Side-chain replacements in a nanobody against a Streptomyces ASCH domain protein

A surface that mixes hydrophobic side chains with acidic ones poses an awkward chemical problem. Covering nonpolar groups releases water and is favorable, but covering a carboxylate is costly unless the binder replaces the hydrogen bonds that water supplied. The site on this target, an ASCH domain-containing protein from Streptomyces, was such a surface: a glutamate-rich loop lay beside largely nonpolar side chains from helix and strand.

Target sequence: MWPRVNGMRALELGTIGEMRERLNALVLAGRKTATTGLLAEYVEETEGLEFEGERLALLGNDGDCVATIEITGVELTSFGGVTWEHATAEGEGDRSLDEWRTGHRRFWEDIGTPVDEDTPLVCLRFRLSSPCAGT

Starting nanobody (VHH) sequence: QLQLVESGGGLVQAGGSLRLSCTASGFSKTMGWFRQGPGKEREFVASIFWRKGYTYYADSVKGRFTISRDNAKNTLYLQMNSLKSEDTAVYYCAASERYTFSPPSYFAYWGKGTRVTVSS

Structure prediction before any mutation:
Amino acid sequence: MWPRVNGMRALELGTIGEMRERLNALVLAGRKTATTGLLAEYVEETEGLEFEGERLALLGNDGDCVATIEITGVELTSFGGVTWEHATAEGEGDRSLDEWRTGHRRFWEDIGTPVDEDTPLVCLRFRLSSPCAGT
Amino acid sequence: QLQLVESGGGLVQAGGSLRLSCTASGFSKTMGWFRQGPGKEREFVASIFWRKGYTYYADSVKGRFTISRDNAKNTLYLQMNSLKSEDTAVYYCAASERYTFSPPSYFAYWGKGTRVTVSS
Repeated sequence: MWPRVNGMRALELGTIGEMRERLNALVLAGRKTATTGLLAEYVEETEGLEFEGERLALLGNDGDCVATIEITGVELTSFGGVTWEHATAEGEGDRSLDEWRTGHRRFWEDIGTPVDEDTPLVCLRFRLSSPCAGT
Repeated sequence: QLQLVESGGGLVQAGGSLRLSCTASGFSKTMGWFRQGPGKEREFVASIFWRKGYTYYADSVKGRFTISRDNAKNTLYLQMNSLKSEDTAVYYCAASERYTFSPPSYFAYWGKGTRVTVSS
């Protein structure tokens, strides 16, 4: 089971450092409303995928909650099956689906989890929600 | 209400095989098998994401049991091979409205169970 922050599962975007800061800023600005993960990452999380209405803690570089997000959609798809609508909702500046795929294939290769056309992905849609403070 | 009906339980010798079936009256995101042995808590056996077919197994049954489904017949299966006396239990079909793996509290719908007895 994954660790919880403020009673919520965490959302950790990109790698620690400048990438995480940039991706978090896109979420806070309302430009990033989707993210993509590998189904293989869920093997340690017996509760499974996120669900519609679930609140997640968006984490900064020091592990602190910087915002709360709410899941609005969860889809399982293959790497080759990612849609342009999803890639656009990620808000990361990709100019085409091919650019999105090239960048994400490189990212996953660089972190030691290479992908192919059939690799299962978890596509999350979300919106910015309340601050991280408790109730 | 989603209705789940298990079948295929019975008496089998250790080392043998048995296939359980579960007919569902509708669809769910995840279906699974749980079991409860004599004097034990209900435990997870296997689950499958219905549409995409991704599977998850308890360590105690990996390599011996196979979960599968037939979308056309709305039927879930558990093929049990290399059965051991420890596999003796009532087996329950369960369904969840979430993409979940094993926690029984996330499964909202349950069948009444089918008994499997493995003799040594």

Residues are numbered sequentially along each chain, without an antibody numbering scheme. All structures and binding outcomes described here were predicted by a model, and none was measured. Each trial made one replacement in the best design so far and was judged against it.

1. The replacement Y54M exchanged a binder tyrosine that rested against target L39, L76 and P120 for methionine. By the model, the variant was less likely to bind, and it was set aside. M54 touched only L39 of the target. A thin, flexible chain probably could not span this nonpolar patch as the broad ring had.

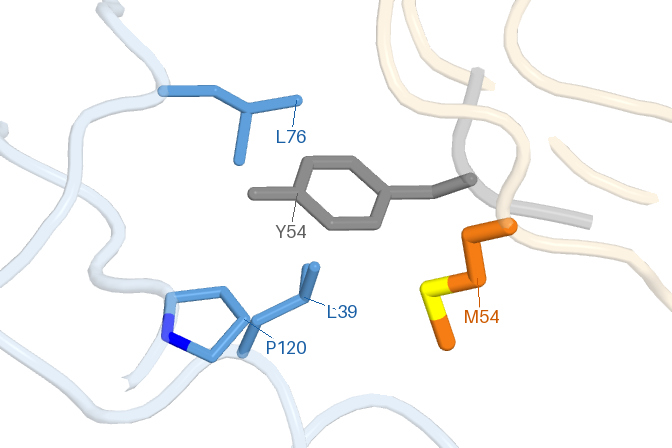
Y54M is shown with the old side chain in gray, the new one in orange, and target L39, L76 and P120 in blue. In every panel, a dashed line is a polar contact in that particular model; the discussion ignores those that don't recur across predictions.

2. In F101S, serine replaced a binder phenylalanine that lay against target Y42, T46 and G48 and shared a backbone hydrogen bond with T46. This was expected to hurt greatly, so F101 stayed. The model could no longer place the nanobody with confidence. Serine has the same backbone groups, which suggested that the missing ring was the main loss.

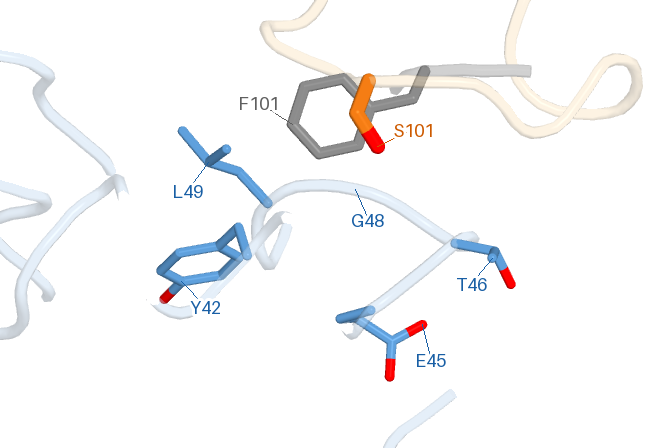
F101S is shown beside target Y42, E45, T46, G48 and L49.

3. Y54D put aspartate where the binder's ring had covered target L39, L76 and P120. Binding became far less likely in the model, and the tyrosine was retained. No reliable arrangement of the complex emerged. Aspartate probably gave up more packing than methionine had, while also bringing a charge to side chains that could not compensate it.

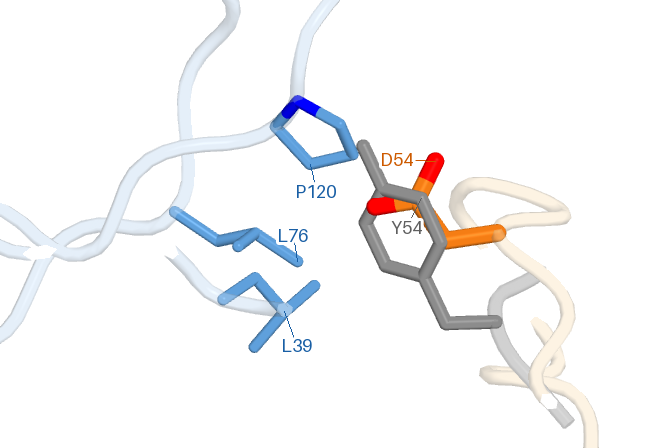
Y54D appears with target L39, L76 and P120.

4. F49W enlarged a binder ring that sat on target L49 and L76. The replacement was expected to hurt and was not kept. The position of the nanobody became uncertain, so no contacts could be assigned to the tryptophan. Its indole may have been too bulky for the space beside the leucines.

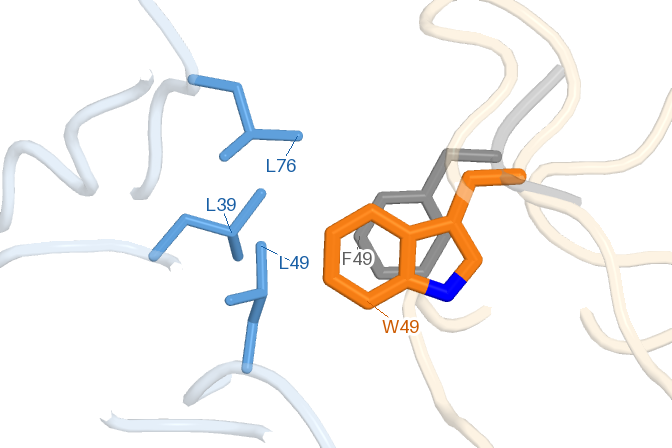
F49W is drawn near target L39, L49 and L76.

5. F101G removed the binder side chain that met target Y42, T46 and G48. The model judged this variant much less likely to bind, and it was dropped. As with serine, there was no dependable prediction of how the chains met. Glycine offered no side chain to bury, and its flexibility may also have loosened the binder's loop.

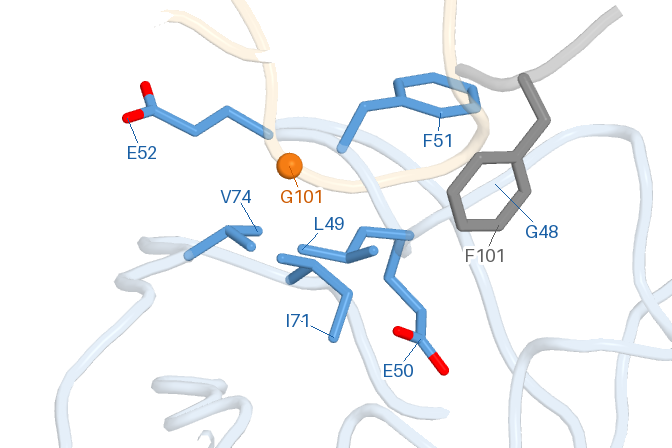
F101G is laid onto the earlier design's pose, with target residues including G48, L49, F51 and V74.

6. S102T added a methyl group to a binder serine whose contact with target T46 was a hydrogen bond between backbones. The change was expected to hurt, and serine remained. The model did not settle on a binding geometry. The backbone contact alone did not explain this result, although branching at the beta carbon might have disturbed the shape of the loop.

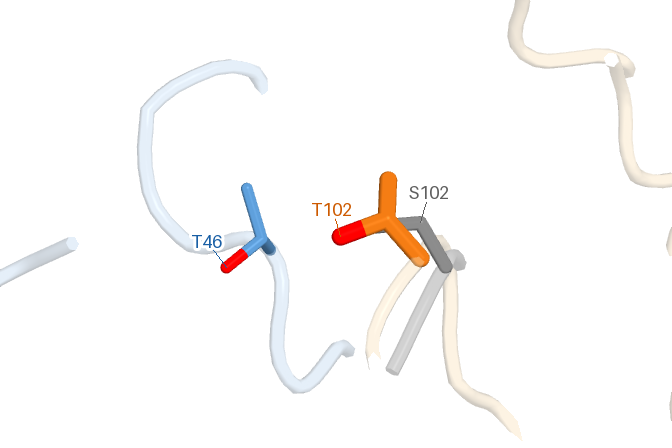
S102T is shown next to target T46.

7. Y106H put a smaller ring in place of a binder tyrosine that both leaned on target E47 and formed a hydrogen bond to it. The variant was less likely to bind, by the model, and went no further. Its interface could not be predicted reliably. Histidine can form hydrogen bonds, but it may have lacked the reach and surface needed to cover the glutamate.

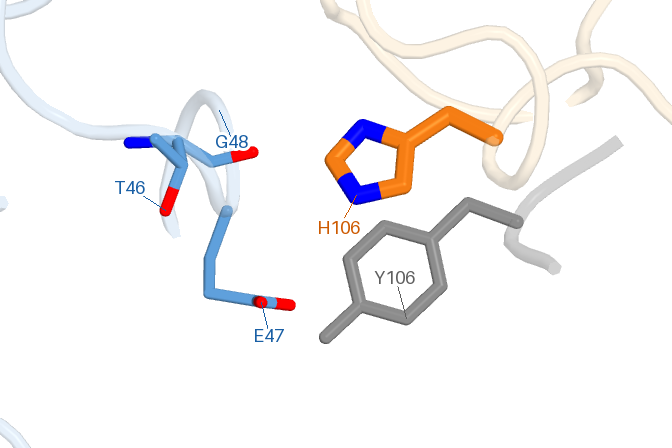
Y106H appears alongside target T46, E47 and G48.

8. Y99T shortened a binder residue that packed against target L49 and L76 and paired its backbone with that of L49 through a hydrogen bond. The model expected this to hurt severely, so Y99 was kept. No trustworthy complex resulted. Threonine was probably too short to cover the leucines, and the backbone pairing may have depended on that support.

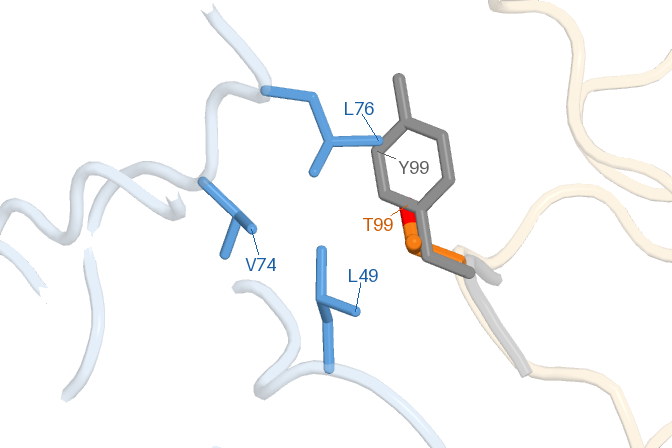
Y99T is superimposed on the earlier design's pose, near target L49, V74 and L76.

9. F101H offered an imidazole in place of the binder's phenyl ring against target Y42, T46 and G48. Predicted binding was far less likely, and phenylalanine again stayed. The nanobody had no well-defined placement. Taken with serine and glycine, this suggested that the position needed a large nonpolar surface, which a smaller, polar aromatic ring did not supply.

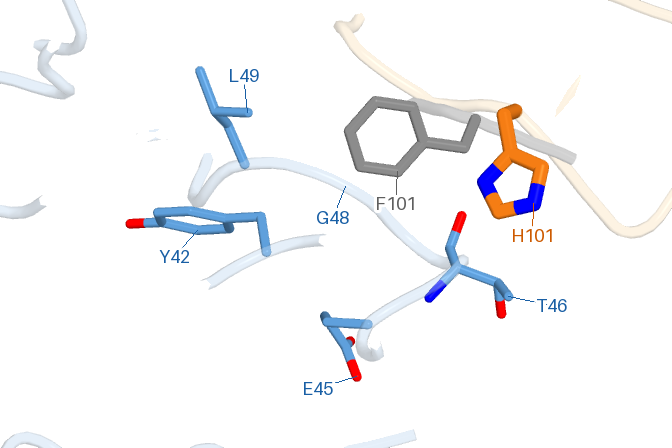
F101H is laid onto the earlier design's pose, among target Y42, E45, T46, G48 and L49.

10. Y106W put tryptophan where the binder's tyrosine had packed against target E47 and hydrogen bonded to it. By the model, the variant was about as likely to bind as before, and the tyrosine was left in place. W106 still lay against E47 but made no hydrogen bond. Considered with histidine, this implied that a broad ring mattered more here than that particular bond.

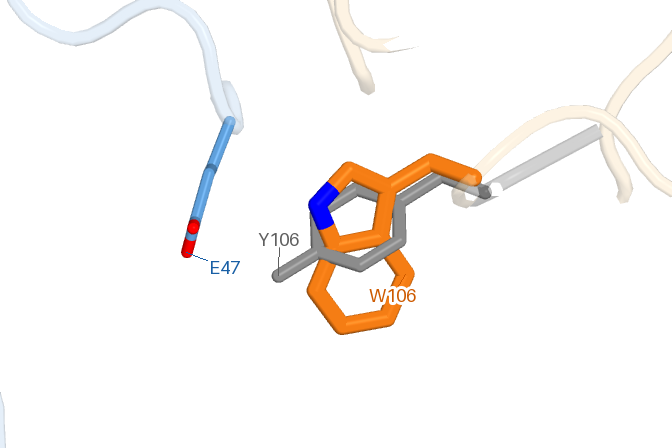
Y106W is shown with target E47.

11. F49R brought arginine to the binder position that contacted target L49 and L76. It was expected to hurt badly and was discarded. The prediction gave no firm orientation for the nanobody. A likely cause was the cost of stripping water from a guanidinium group and setting it against leucines, which offer no polar side-chain partner.

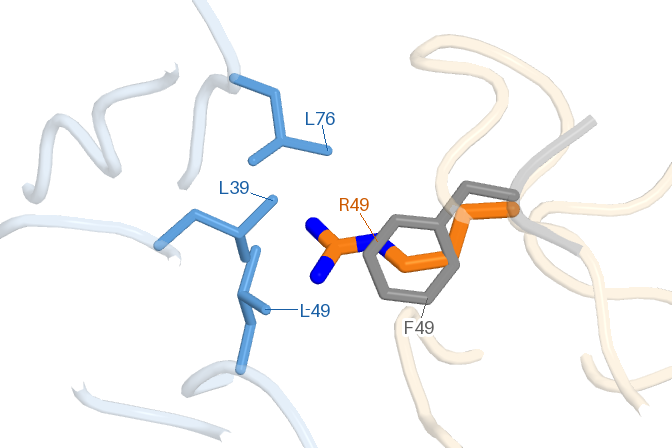
F49R is overlaid on the earlier design's pose, beside target L39, L49 and L76.

12. K52Y exchanged a binder lysine that touched target L76 for tyrosine. The replacement was expected to help, and the variant became the best design so far. Y52 still packed against L76, and it added hydrogen bonds to the L76 backbone and to target E75. A rigid ring with a polar tip probably suited this strand, where nonpolar surface adjoined available backbone groups. Elsewhere, binder R51 and R98 formed salt bridges with target E75 and E47, respectively. Binder Y99 left target L76, and binder F101 lost its packing and backbone bond with target T46.

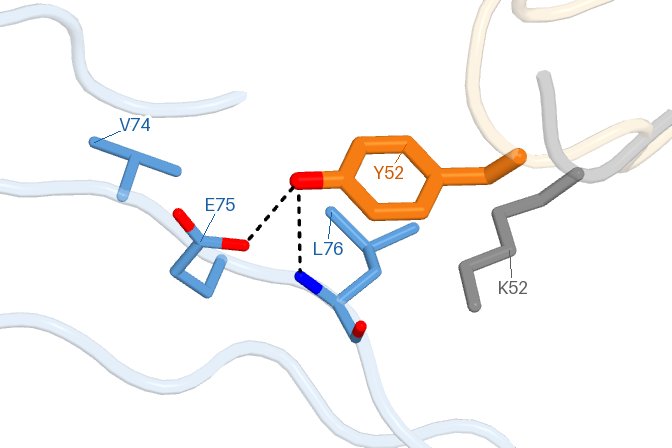
K52Y is drawn with target V74, E75 and L76.

13. F49I, made in the design carrying Y52, placed isoleucine where the binder's ring had rested on target L49 and L76. The model found the result far less likely to bind, so F49 remained. The complex was too uncertain for its contacts to be read. Hydrophobicity alone appeared insufficient: together with tryptophan and arginine, isoleucine pointed to a need for the size and flat shape of phenylalanine.

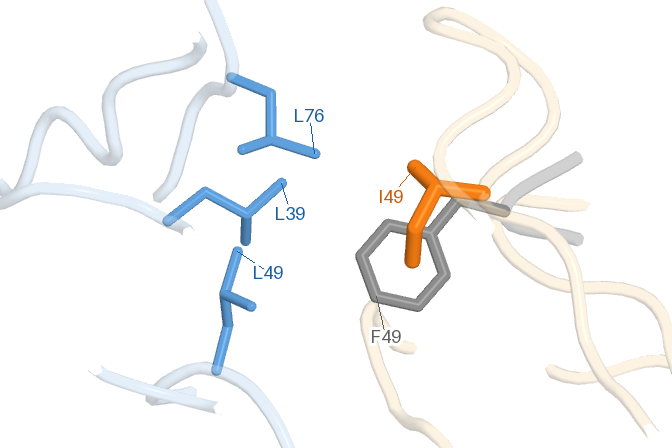
F49I appears near target L39, L49 and L76.

14. F101N substituted asparagine for the binder phenylalanine, which in the best design so far lay against L39, Y42 and V43 of the target helix. This was expected to hurt greatly and was not adopted. The model again failed to position the nanobody confidently. A small amide presumably could not cover that nonpolar face, in keeping with the serine, glycine and histidine variants.

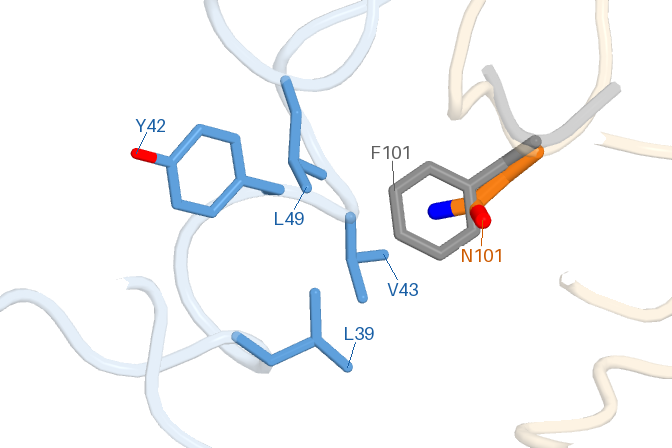
F101N is shown among target L39, Y42, V43 and L49.

15. R51D reversed the charge of a binder arginine that formed a salt bridge with target E75. By the model, the variant was more likely to bind, and D51 was carried forward with Y52. The aspartate made no consistent contact with the target, and binder Y52 lost its hydrogen bond to E75. Meanwhile, binder R98 gained packing against target E47, and binder F101 recovered its packing and backbone bond with target T46. The contacts of position 51 did not explain the gain, which may have come indirectly from a better seating on the target's loop.

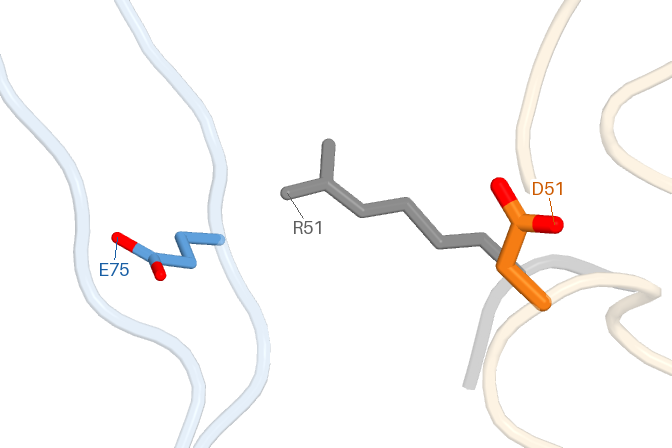
R51D is drawn with target E75.

16. Y52L put leucine in place of the binder tyrosine that lay on target L76 and hydrogen bonded to its backbone. Binding was much less likely in the prediction, and Y52 stayed. L52 preserved the packing but not the hydrogen bond. Since lysine had also offered packing alone, the advantage of tyrosine probably lay in that bond, perhaps aided by the shape of its ring.

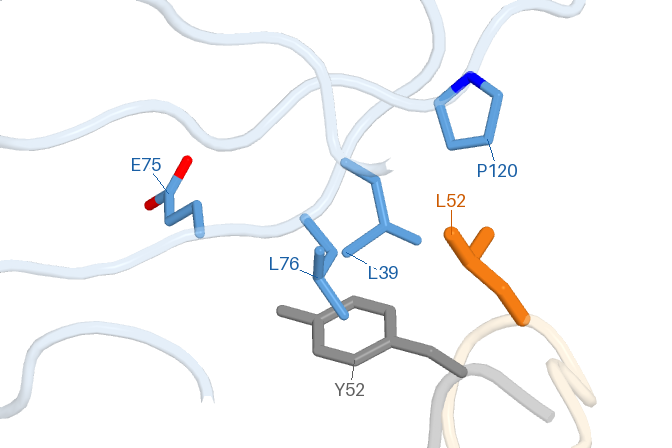
Y52L appears with target L39, E75, L76 and P120.

17. P103H replaced a binder proline that touched target T46 with histidine. The model expected it to help, and H103 joined D51 and Y52 in the best design so far. Histidine kept the contact with T46, while binder Y106 gained packing on T46 and binder F101 on target L49. Binder T100 and F101 lost their hydrogen bonds to the T46 backbone, and F101 no longer packed there. Releasing the proline's constraint may have let the loop settle differently, although these mixed changes gave no clear explanation.

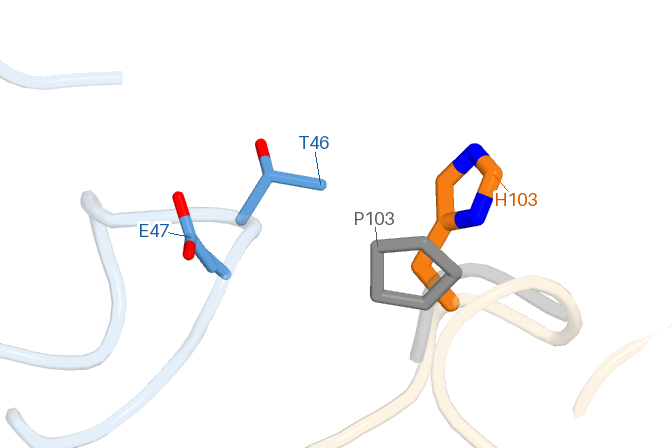
P103H is shown beside target T46 and E47.

18. R98F exchanged a binder arginine for phenylalanine. The arginine had packed against target E47 and F51 and formed a salt bridge with E47, while lying near the like charge of target R9. The replacement was expected to hurt, so R98 was retained. F98 touched only target F51. Losing the interactions with E47 apparently cost more than was gained by relieving any repulsion from R9.

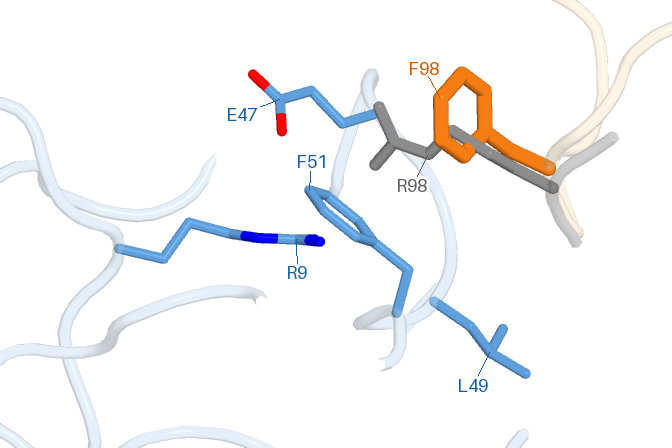
R98F is drawn among target R9, E47, L49 and F51.

The best design overall carried R51D, K52Y and P103H. By the model, it was far more likely to bind than the starting nanobody, and its interface was predicted with confidence.

Final sequence: QLQLVESGGGLVQAGGSLRLSCTASGFSKTMGWFRQGPGKEREFVASIFWDYGYTYYADSVKGRFTISRDNAKNTLYLQMNSLKSEDTAVYYCAASERYTFSHPSYFAYWGKGTRVTVSS

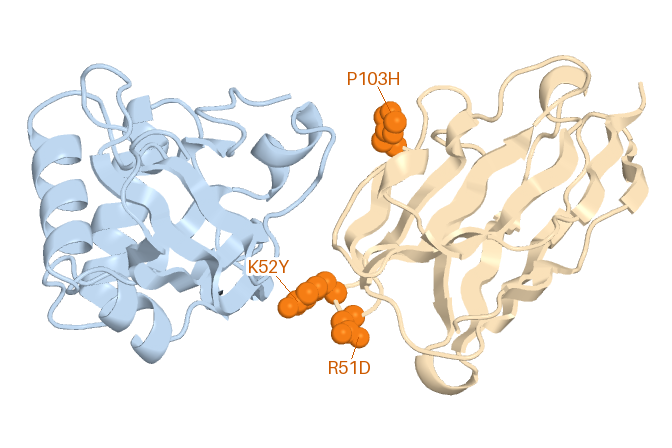
The whole final complex is shown with the target in pale blue, the binder in pale orange, and the side chains that differ from the start as orange spheres.

The predictions favored a binder that covered this target's nonpolar surface with aromatic rings of particular shapes. Binder F49 lay on target L49 and L76, binder Y54 on target L39, L76 and P120, and binder F101 on target Y42, V43, G48 and L49. Binder Y52 and Y99 each combined packing with a hydrogen bond to the target backbone, at L76 and L49 respectively. Binder Y56 also touched target V43, although it was never varied.

Along the acidic loop, the model preferred arginine at binder position 98, paired with target E47, and a broad ring, tyrosine or tryptophan, at 106. It favored serine over threonine at binder position 102 and histidine over proline at 103, while the untested binder T100 hydrogen bonded to the backbone of target E47. At binder position 51, aspartate was preferred to arginine, so a salt bridge did not by itself make a residue worth keeping.

The predictions argued against small or polar replacements for the rings at binder positions 54, 99 and 101, against charges facing the target's leucines, and against a larger ring at binder position 49. They also disfavored the aliphatic side chains tried at binder positions 49, 52 and 54, where nonpolar character alone did not preserve predicted binding.